# Editing a nanobody against a MarR family regulator

The starting design was a nanobody with all three CDR loops resting on a mostly helical face of its target, a MarR family winged helix-turn-helix transcriptional regulator from Actinoalloteichus. Every structure and binding effect described here is a prediction, however plausible, and none was measured.

Target sequence: MPLDVAVGARAVSAEPWVMWETLIAAVQRWTVQPADALRNCHGISVYDYRLLRLLARAPQPMRKAIANTALDLPPRSLDHSVVRLADRGYLTVTGRGSGKRLALTDLGIEFLEAVVETLRSATADSLAGTSLAPGDRAVLISLLNRLRR

Starting nanobody: DVQLVESGGGLVNPGGSLRLSCAASGRTSGLLLMGWFRQAPGKEREFVVAITKRGRTFDAVSLEGRFTISRDNAKNTVYLQINSLRPEDTAVYYCASSYQIDVRTYLSPSLYAYWGQGTLVTVSS

The predicted pose of the binder on its target:
């Protein structure tokens, strides 16, 4: 028989499985608005954004293999992001094959600044309809960082 | 949404100068590229010039530097200074804006999400 305790409306269970399900549902809900803003305003995906952000925060040029490991993206997603962003002039690719290296251009930096401005608004809008206070956000960030290792 | 309002069009003599303005309002946060297109009677809309928030410019090579764009970010306004006006510059000038820059397609109207209604510039003989 299905166990209703695991999905009960009043369940405040500390079970790892319930915590995992709650986190998945929360992430899926709250990423919609920022992802839509990225796509509709800037024509990029969350994966594109994550690559740009990684390059902006790390020594460049960066080996593509390092970027792949750091982002933990599906291989085709990274390749598509690299091609799209390079075609627009946001990054450069040097080398070939397994020796490819990525570097953010000045234009890419300027684009990322505009994207961050959009994301600040979109994420604030996404949270406006929730009961999270600013102090709750700090606690949540702390807990999530501990979860990430 | 973004609203773009052009001003400054009019009738000018050949060799004259004109300054166009375009004020942006609404959701201007993240708006990266602002610029100008023009459309002469019977012709396709063509790119003139654009500028980013940090002042990087993109010019149409065929215009020989007679068109200078500037941007006042505090006012969300771009200006187009047109010098040495020629009869072939007669067109409706449209302000356009985009949240993107694309070095392959910035010449294309399809990159630009928002458009003004246009201001007419007529260069008489």
């Amino acid at each position: 028989m299905p166990l209703d305790v695991a999905v009960g409306a009043r369940a405040v269970s500390a079970e790892p499985w319930v915590m995992w399900e709650t986190l998945i549902a929360a992430v899926q809900r709250w990423t919609v608005q920022p992802a839509d803003a990225l796509r509709n305003c800037h024509g990029i995906s969350v994966y594109d954004y994550r690559l740009l952000r990684l390059l902006a925060r790390a020594p460049q040029p960066m080996r593509k293999a390092i970027a792949n490991t750091a982002l933990d993206l599906p291989p085709r997603s990274l390749d598509h992001s690299v091609v799209r962003l390079a075609d627009r002039g946001y990054l450069t690719v040097t080398g070939r094959g397994s020796g490819k290296r990525l570097a953010l251009t000045d234009l890419g930096i300027e684009f990322l600044e505009a994207v961050v401005e959009t994301l600040r608004s979109a994420t604030a809008d996404s949270l406006a309809g929730t009961s999270l206070a600013p102090g709750d956000r700090a606690v949540l960030i702390s807990l999530l960082n501990r979860l990430r290792r | 949404d973004v609203q773009l309002v052009e001003s400054g069009g009019g009738l000018v003599n050949p060799g004259g100068s004109l300054r166009l303005s375009c004020a942006a309002s609404g959701r201007t946060s993240g708006l990266l590229l602002m610029g100008w297109f023009r459309q002469a009677p019977g012709k396709e809309r063509e790119f003139v010039v654009a500028i980013t928030k940090r002042g990087r410019t993109f010019d149409a090579v065929s215009l020989e530097g007679r068109f200078t764009i500037s941007r006042d970010n505090a006012k969300n306004t771009v200006y187009l200074q047109i010098n040495s006006l020629r009869p072939e510059d007669t067109a409706v000038y449209y302000c356009a804006s985009s949240y993107q820059i694309d070095v392959r397609t910035y010449l294309s109207p399809s990159l630009y999400a928002y458009w003004g209604q246009g201001t007419l510039v007529t260069v008489s003989s």

Residues are numbered sequentially along each chain, without an antibody numbering scheme. The nanobody's CDR1 placed L32 against the target's E110, F111 and A114. In CDR2, T52, K53 and R54 gathered around the target's E110, with salt bridges to E113 and E117. CDR3, from Y99 to R104, ran across the target's C41, H42, L107 and the stretch from D87 to Y90.

Each design was made from the current lead, the best so far, and compared with it. Edited residues always belong to the nanobody.

## Y99E

Y99, in CDR3, packed against the target's C41 and H42 and hydrogen-bonded to H42 through the backbone. Replacing it with glutamate brought a predicted loss.

The design had no reliable pose. A charged, flexible side chain probably made a poor substitute for a broad ring lying against cysteine and histidine.

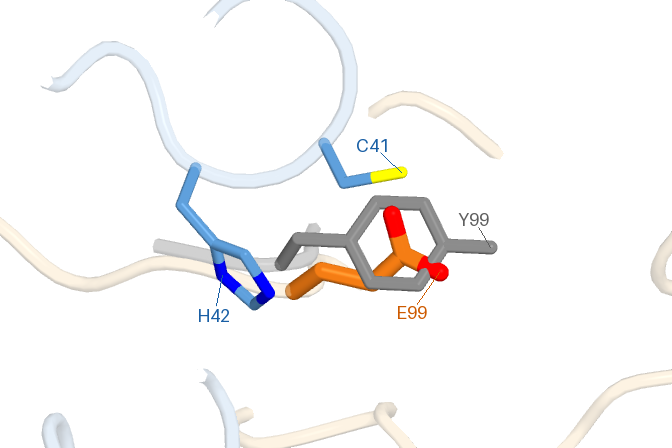
Y99E beside the target's C41 and H42, with the old side chain in gray, the new one in orange and target residues in blue. Here and below, any dashes link polar atoms that lie close in one sampled model; some don't hold up in repeat predictions, and the text doesn't count them.

## R27I, R54E and F58M

R54 packed on the target's E110, made a backbone hydrogen bond to it and formed a salt bridge with E113. R27 only grazed the target's S121 and D125, as F58 did L107. The three edits together were far inferior by the score.

No convincing complex emerged. Putting a negative charge beside two target glutamates was the likeliest problem, although R54E was not tested alone.

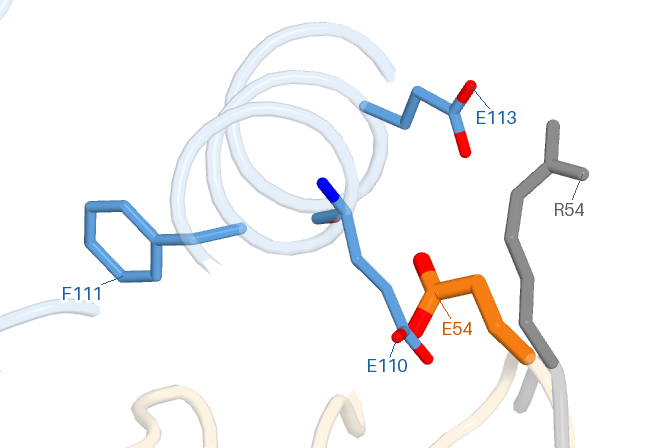
R54E, laid onto the earlier design's pose, with the target's E110, F111 and E113.

## S29L, M34R and D102S

S29, in CDR1, brushed the target's E117 and T118, while M34 had no lasting contact. D102, in CDR3, packed against the target's R88. This combination gave a predicted gain and became the current lead.

The new residues behaved much like the old, and V103 actually stopped packing on the target's R88. The contacts did not explain the gain, and no single edit could be credited.

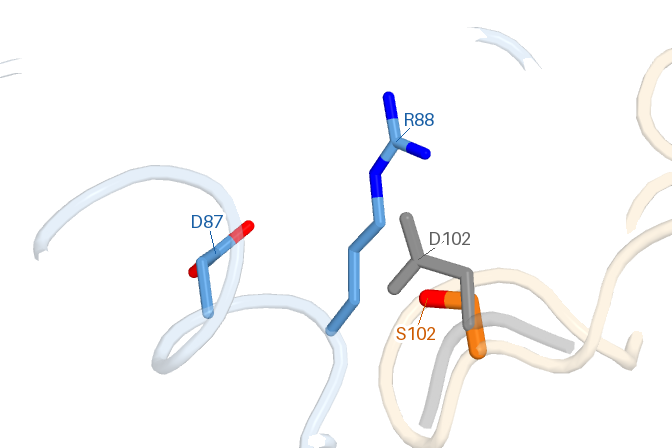
D102S with the target's D87 and R88.

## R54G, Q100Y and R104P

These edits replaced R54, salt-bridged to the target's E113; Q100, packed on the target's H42; and R104, salt-bridged to the target's D87. The result was a large predicted loss.

The pose was uncertain. Removing salt bridges from both ends of the interface may have been too costly, and proline could also have bent CDR3. Any effect of the tyrosine was obscured.

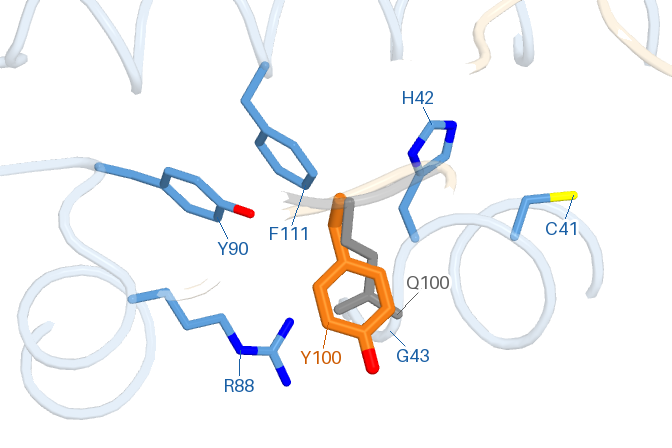
Q100Y among the target's C41, H42, G43, R88, Y90 and F111.

## R27G, G30L, R54L and Y99F

In the current lead, R27 formed a salt bridge with the target's D125, and G30's backbone hydrogen-bonded to E117. R54 and Y99 held their original places by the target's E113 and H42. By the score, changing all four was far inferior.

The nanobody could not be placed reliably. Two favorable charges had gone, and leucine may have crowded the space beside the helix that glycine had left free.

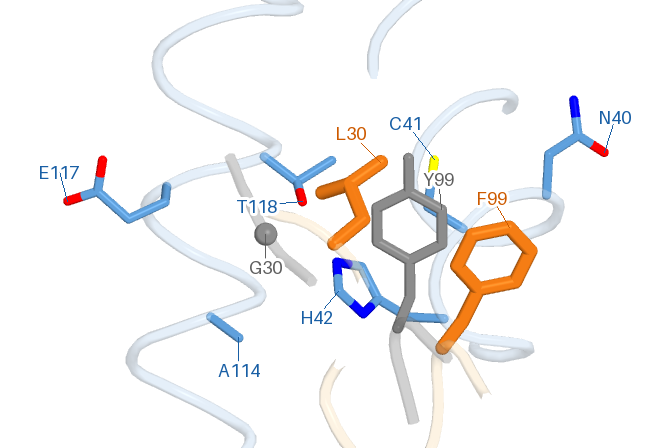
Y99F and G30L with the target's N40, C41, H42, A114, E117 and T118.

## Q100N, S102D, L107N and P109E

Within CDR3, Q100 leaned on the target's H42 and S102 on its R88. The nanobody's own L107 and P109 made no regular contact with the target. A large predicted loss followed these edits.

No dependable pose was found. Aspartate at 102 had been compatible with the starting interface, so suspicion fell more on shortening Q100 or on disturbing two residues that might support the loop's shape.

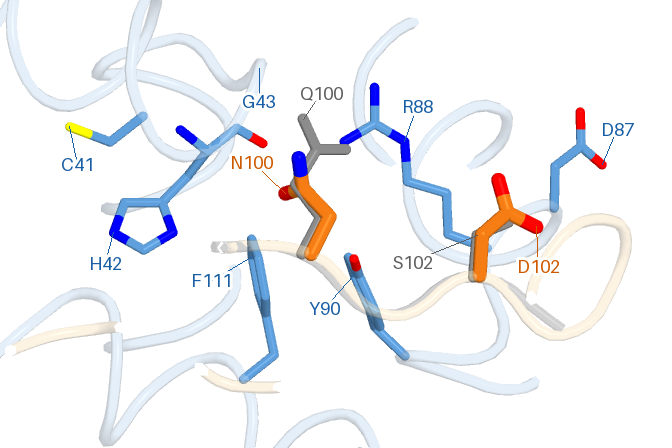
Q100N and S102D with the target's C41, H42, G43, D87, R88, Y90 and F111.

## K53R

K53, in CDR2, made a backbone hydrogen bond to the target's E110 and a salt bridge with E117. Arginine in its place was inferior by the score.

R53 preserved both interactions and added packing on the target's A114, but G30 lost its hydrogen bond to E117. In this setting, the larger side chain may have disturbed the neighboring CDR1 contact.

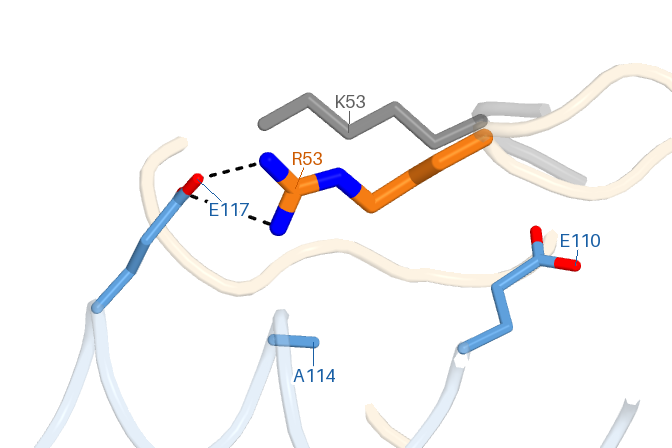
K53R with the target's E110, A114 and E117.

## L29K, L32W, Y99S and I101P

L29 lightly touched the target's E117 and T118, L32 packed on E110, F111 and A114, and Y99 lay against C41 and H42. I101 packed on the target's L107 and made a backbone hydrogen bond to Y90. Replacing them produced a large predicted loss.

The modelled arrangement was unreliable. Tryptophan may have been too bulky and serine too small, while proline has no backbone NH to donate a hydrogen bond.

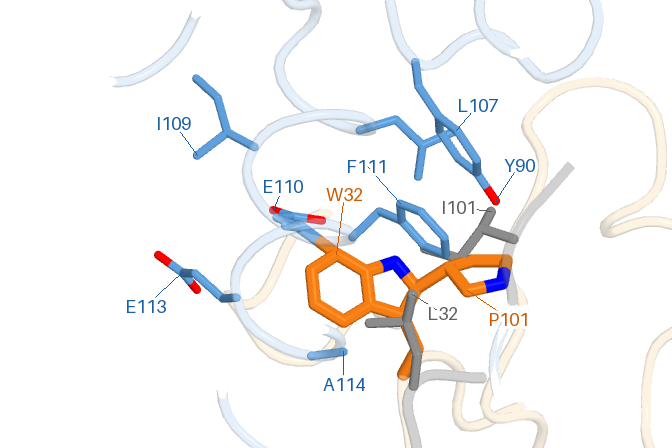
L32W and I101P with the target's Y90, L107, I109, E110, F111, E113 and A114.

## Q100W

Q100, in CDR3, packed against just one target residue, H42. The tryptophan version was superior by the score and became the current lead.

W100 reached the target's H42, R88 and F111. Its large, flat ring probably filled space that glutamine could not, and such rings pack well against both aromatic groups and arginine. Elsewhere, F58 gained packing on the target's L107 and V103 regained it on R88, while K53 lost its hydrogen bond to E110. As a lone edit, Q100W could take the credit.

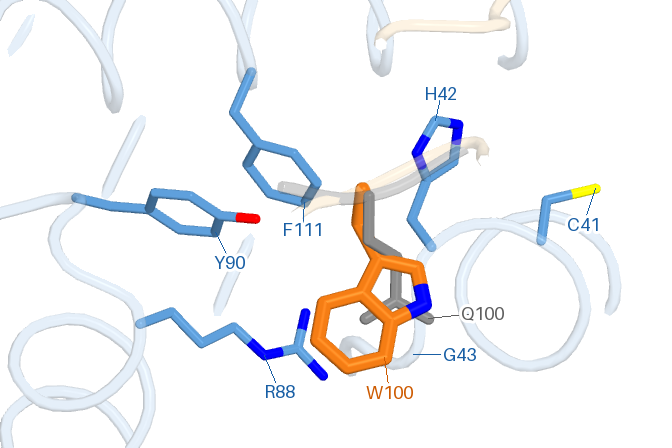
Q100W among the target's C41, H42, G43, R88, Y90 and F111.

## L29S, G30S, R54G and V103L

L29 now packed on the target's E117, G30 skimmed the surface around T118, and R54 still paired with E113. V103 packed on the target's R88 and G89, with a hydrogen bond joining its backbone to that of R88. This design was far inferior by the score.

The serines added hydrogen bonds, S29 to the target's E117 and S30 to T118. However, G54 kept only the backbone bond to E110. L103 packed on the target's G89 and L107 but lost hold of R88, as did S102. Those losses apparently outweighed the new bonds.

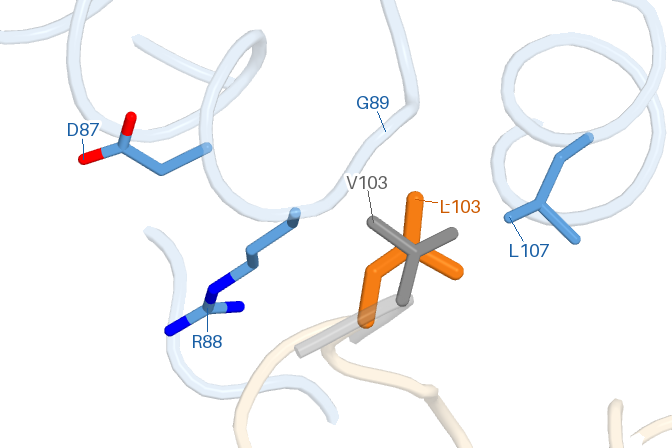
V103L with the target's D87, R88, G89 and L107.

## L32M, R54S and Y99T

These edits touched all three loops: L32 against the target's E110 and F111, R54 by E113, and Y99 against C41 and H42. The predicted loss was large.

No pose could be trusted. Serine could not replace the salt bridge, and threonine offered much less surface than a ring, so either may have contributed.

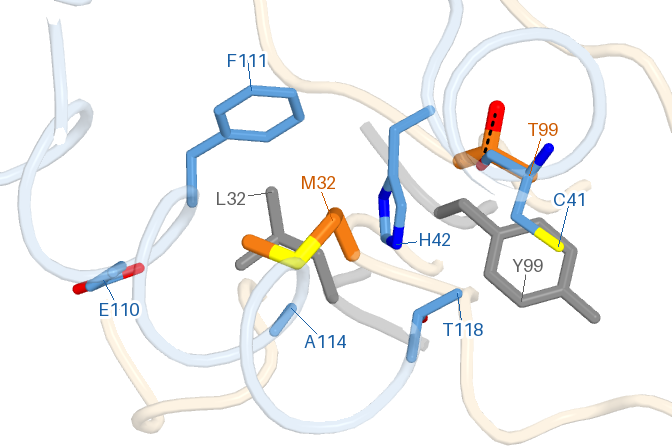
Y99T and L32M with the target's C41, H42, E110, F111, A114 and T118.

## R27H, R56Y, Y99F and W100F

R27 formed a salt bridge with the target's D125, and R56 now did so with D106 and E110. Y99 and W100 shared the target's H42, with W100 also covering R88 and F111. The edited design came out far inferior by the score.

Its placement was unresolved. Losing two arginines that faced acidic residues, along with shrinking the ring at 100, offered a plausible explanation.

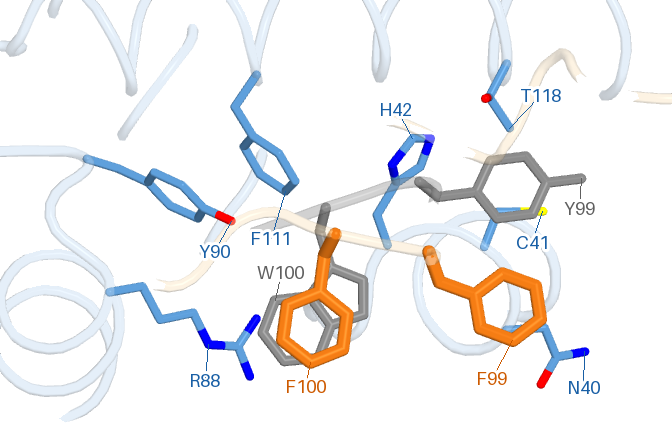
W100F and Y99F with the target's N40, C41, H42, R88, Y90, F111 and T118.

## R27Q, L29Y, R54K and I101T

R27 and R54 paired with the target's D125 and E113, L29 rested on E117, and I101 contacted the target's Y90 and L107. Together, the substitutions caused a large predicted loss.

Q27 lost steady contact, while Y29 still packed on the target's E117. K54 kept the salt bridge but not the backbone bond to E110. T101 retained its bond to Y90 but no longer packed on the target's L107, and F58 and V103 lost their packing too. Smaller, more polar threonine probably suited this nonpolar spot poorly, though it was one change among several.

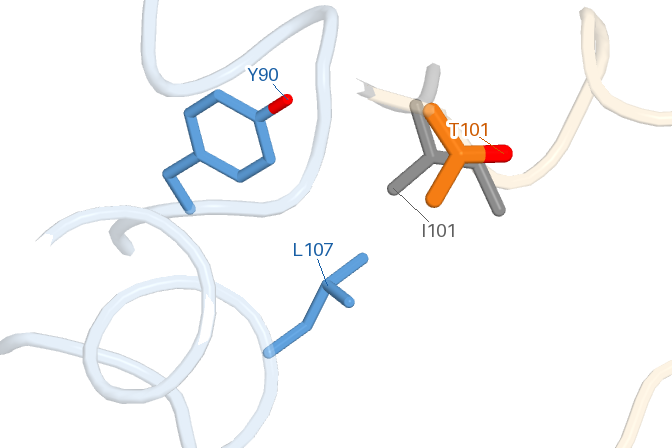
I101T with the target's Y90 and L107.

## L32M, R56N and F58E

L32 packed on the target's E110 and F111, R56 formed salt bridges with D106 and E110, and F58 lay against the target's L107. The score placed this design as far inferior to the current lead.

No well-defined complex was predicted. Removing a positive charge and adding a negative one near an acidic patch probably hurt, leaving methionine's own effect unclear.

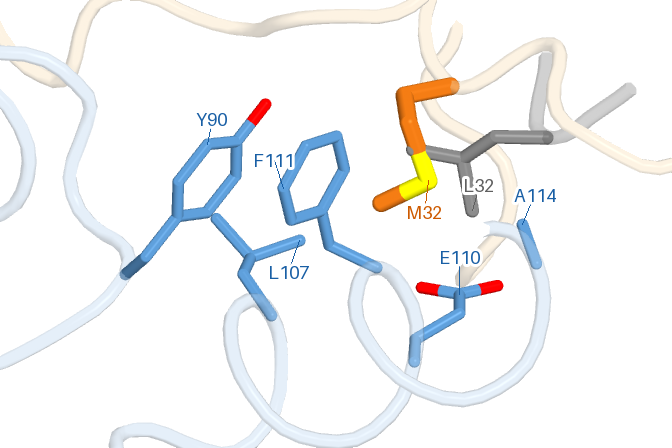
L32M with the target's Y90, L107, E110, F111 and A114.

## R56W, Y99F and R104G

R56 paired with the target's D106 and E110, R104 paired with D87, and Y99 rested on C41 and H42. These edits amounted to a large predicted loss.

The pose was again doubtful. The lost arginine salt bridges seemed a likelier cause than the removal of tyrosine's hydroxyl.

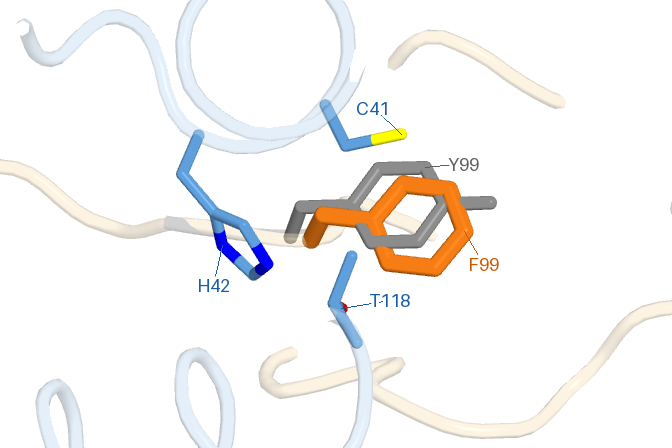
Y99F with the target's C41, H42 and T118.

## G30S, L33I, K53R and Y99F

G30 made only glancing contact with the target's H42, A114, E117 and T118, and L33 had no consistent partner. K53 by now just grazed the target's E110, while Y99 lay on C41 and H42. The combination delivered a predicted gain and became the current lead.

S30 hydrogen-bonded to both the side chain and backbone of the target's T118. R53 packed on E110, E113 and A114, with a backbone bond to E110 and a salt bridge to E113. F99 kept all of tyrosine's contacts, suggesting that the hydroxyl was dispensable, and I33 stayed off the interface. L32 gained packing on the target's Y90 and L107, while F58 lost L107 and V103 stopped packing on R88.

The new polar contacts plausibly helped, but no edit was isolated. K53R alone had been a predicted loss in an earlier lead, so its value may depend on its neighbors.

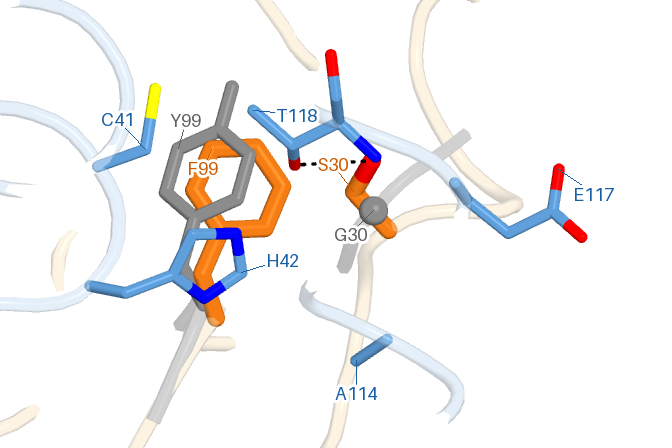
Y99F and G30S with the target's C41, H42, A114, E117 and T118.

## S30N, L31W and I101Y

S30 hydrogen-bonded to the target's T118, L31 brushed A114, and I101 contacted the target's Y90 and L107. Enlarging all three led to a large predicted loss.

The design lacked a credible pose, perhaps because the bigger side chains crowded an already close fit.

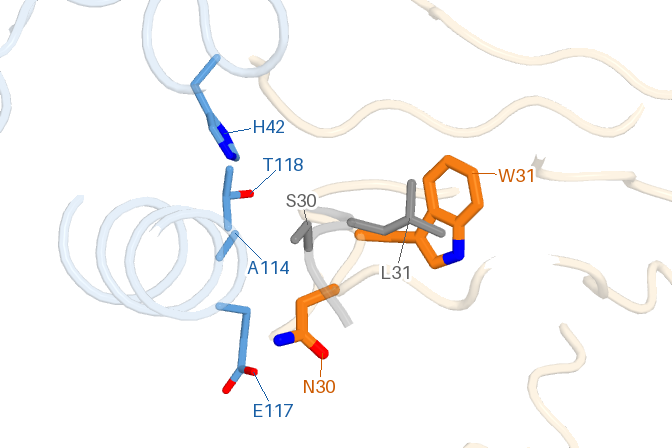
S30N and L31W, laid onto the earlier design's pose, with the target's H42, A114, E117 and T118.

## What this target wants from a binder

The best design carried S29L, G30S, L33I, M34R, K53R, Y99F, Q100W and D102S. It was far superior to the start by the score, and its interface was predicted with confidence.

Final nanobody: DVQLVESGGGLVNPGGSLRLSCAASGRTLSLLIRGWFRQAPGKEREFVVAITRRGRTFDAVSLEGRFTISRDNAKNTVYLQINSLRPEDTAVYYCASSFWISVRTYLSPSLYAYWGQGTLVTVSS

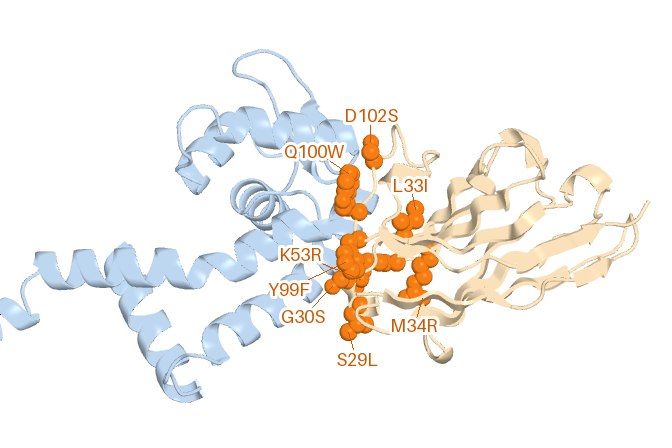
The whole final complex, with the target in pale blue, the nanobody in pale orange and side chains that differ from the start as orange spheres.

The predictions favor aromatic rings around the target's H42: phenylalanine or tyrosine at nanobody position 99, and tryptophan at 100, the only edit to give a predicted gain on its own. They favor medium-sized nonpolar residues, L32 and I101, against the target's Y90 and L107. Small residues suit the close approaches, with S30 bonding to the target's T118, S102 to the backbone of D87, and V103 to the backbone of R88.

Positive charge is favored opposite the target's acidic residues. R53 and R54 face its E110 and E113, helped by a hydrogen bond from T52 to E110, while R104 pairs with its D87. Every design that replaced R54 or R104 was a large predicted loss, as was every one that replaced R27 or R56, though always alongside other edits.

With that same caution about combined edits, the predictions argue against acidic residues in CDR2, losing the ring at 99, proline in the contacting stretch of CDR3, and bulky side chains at positions 30 to 32.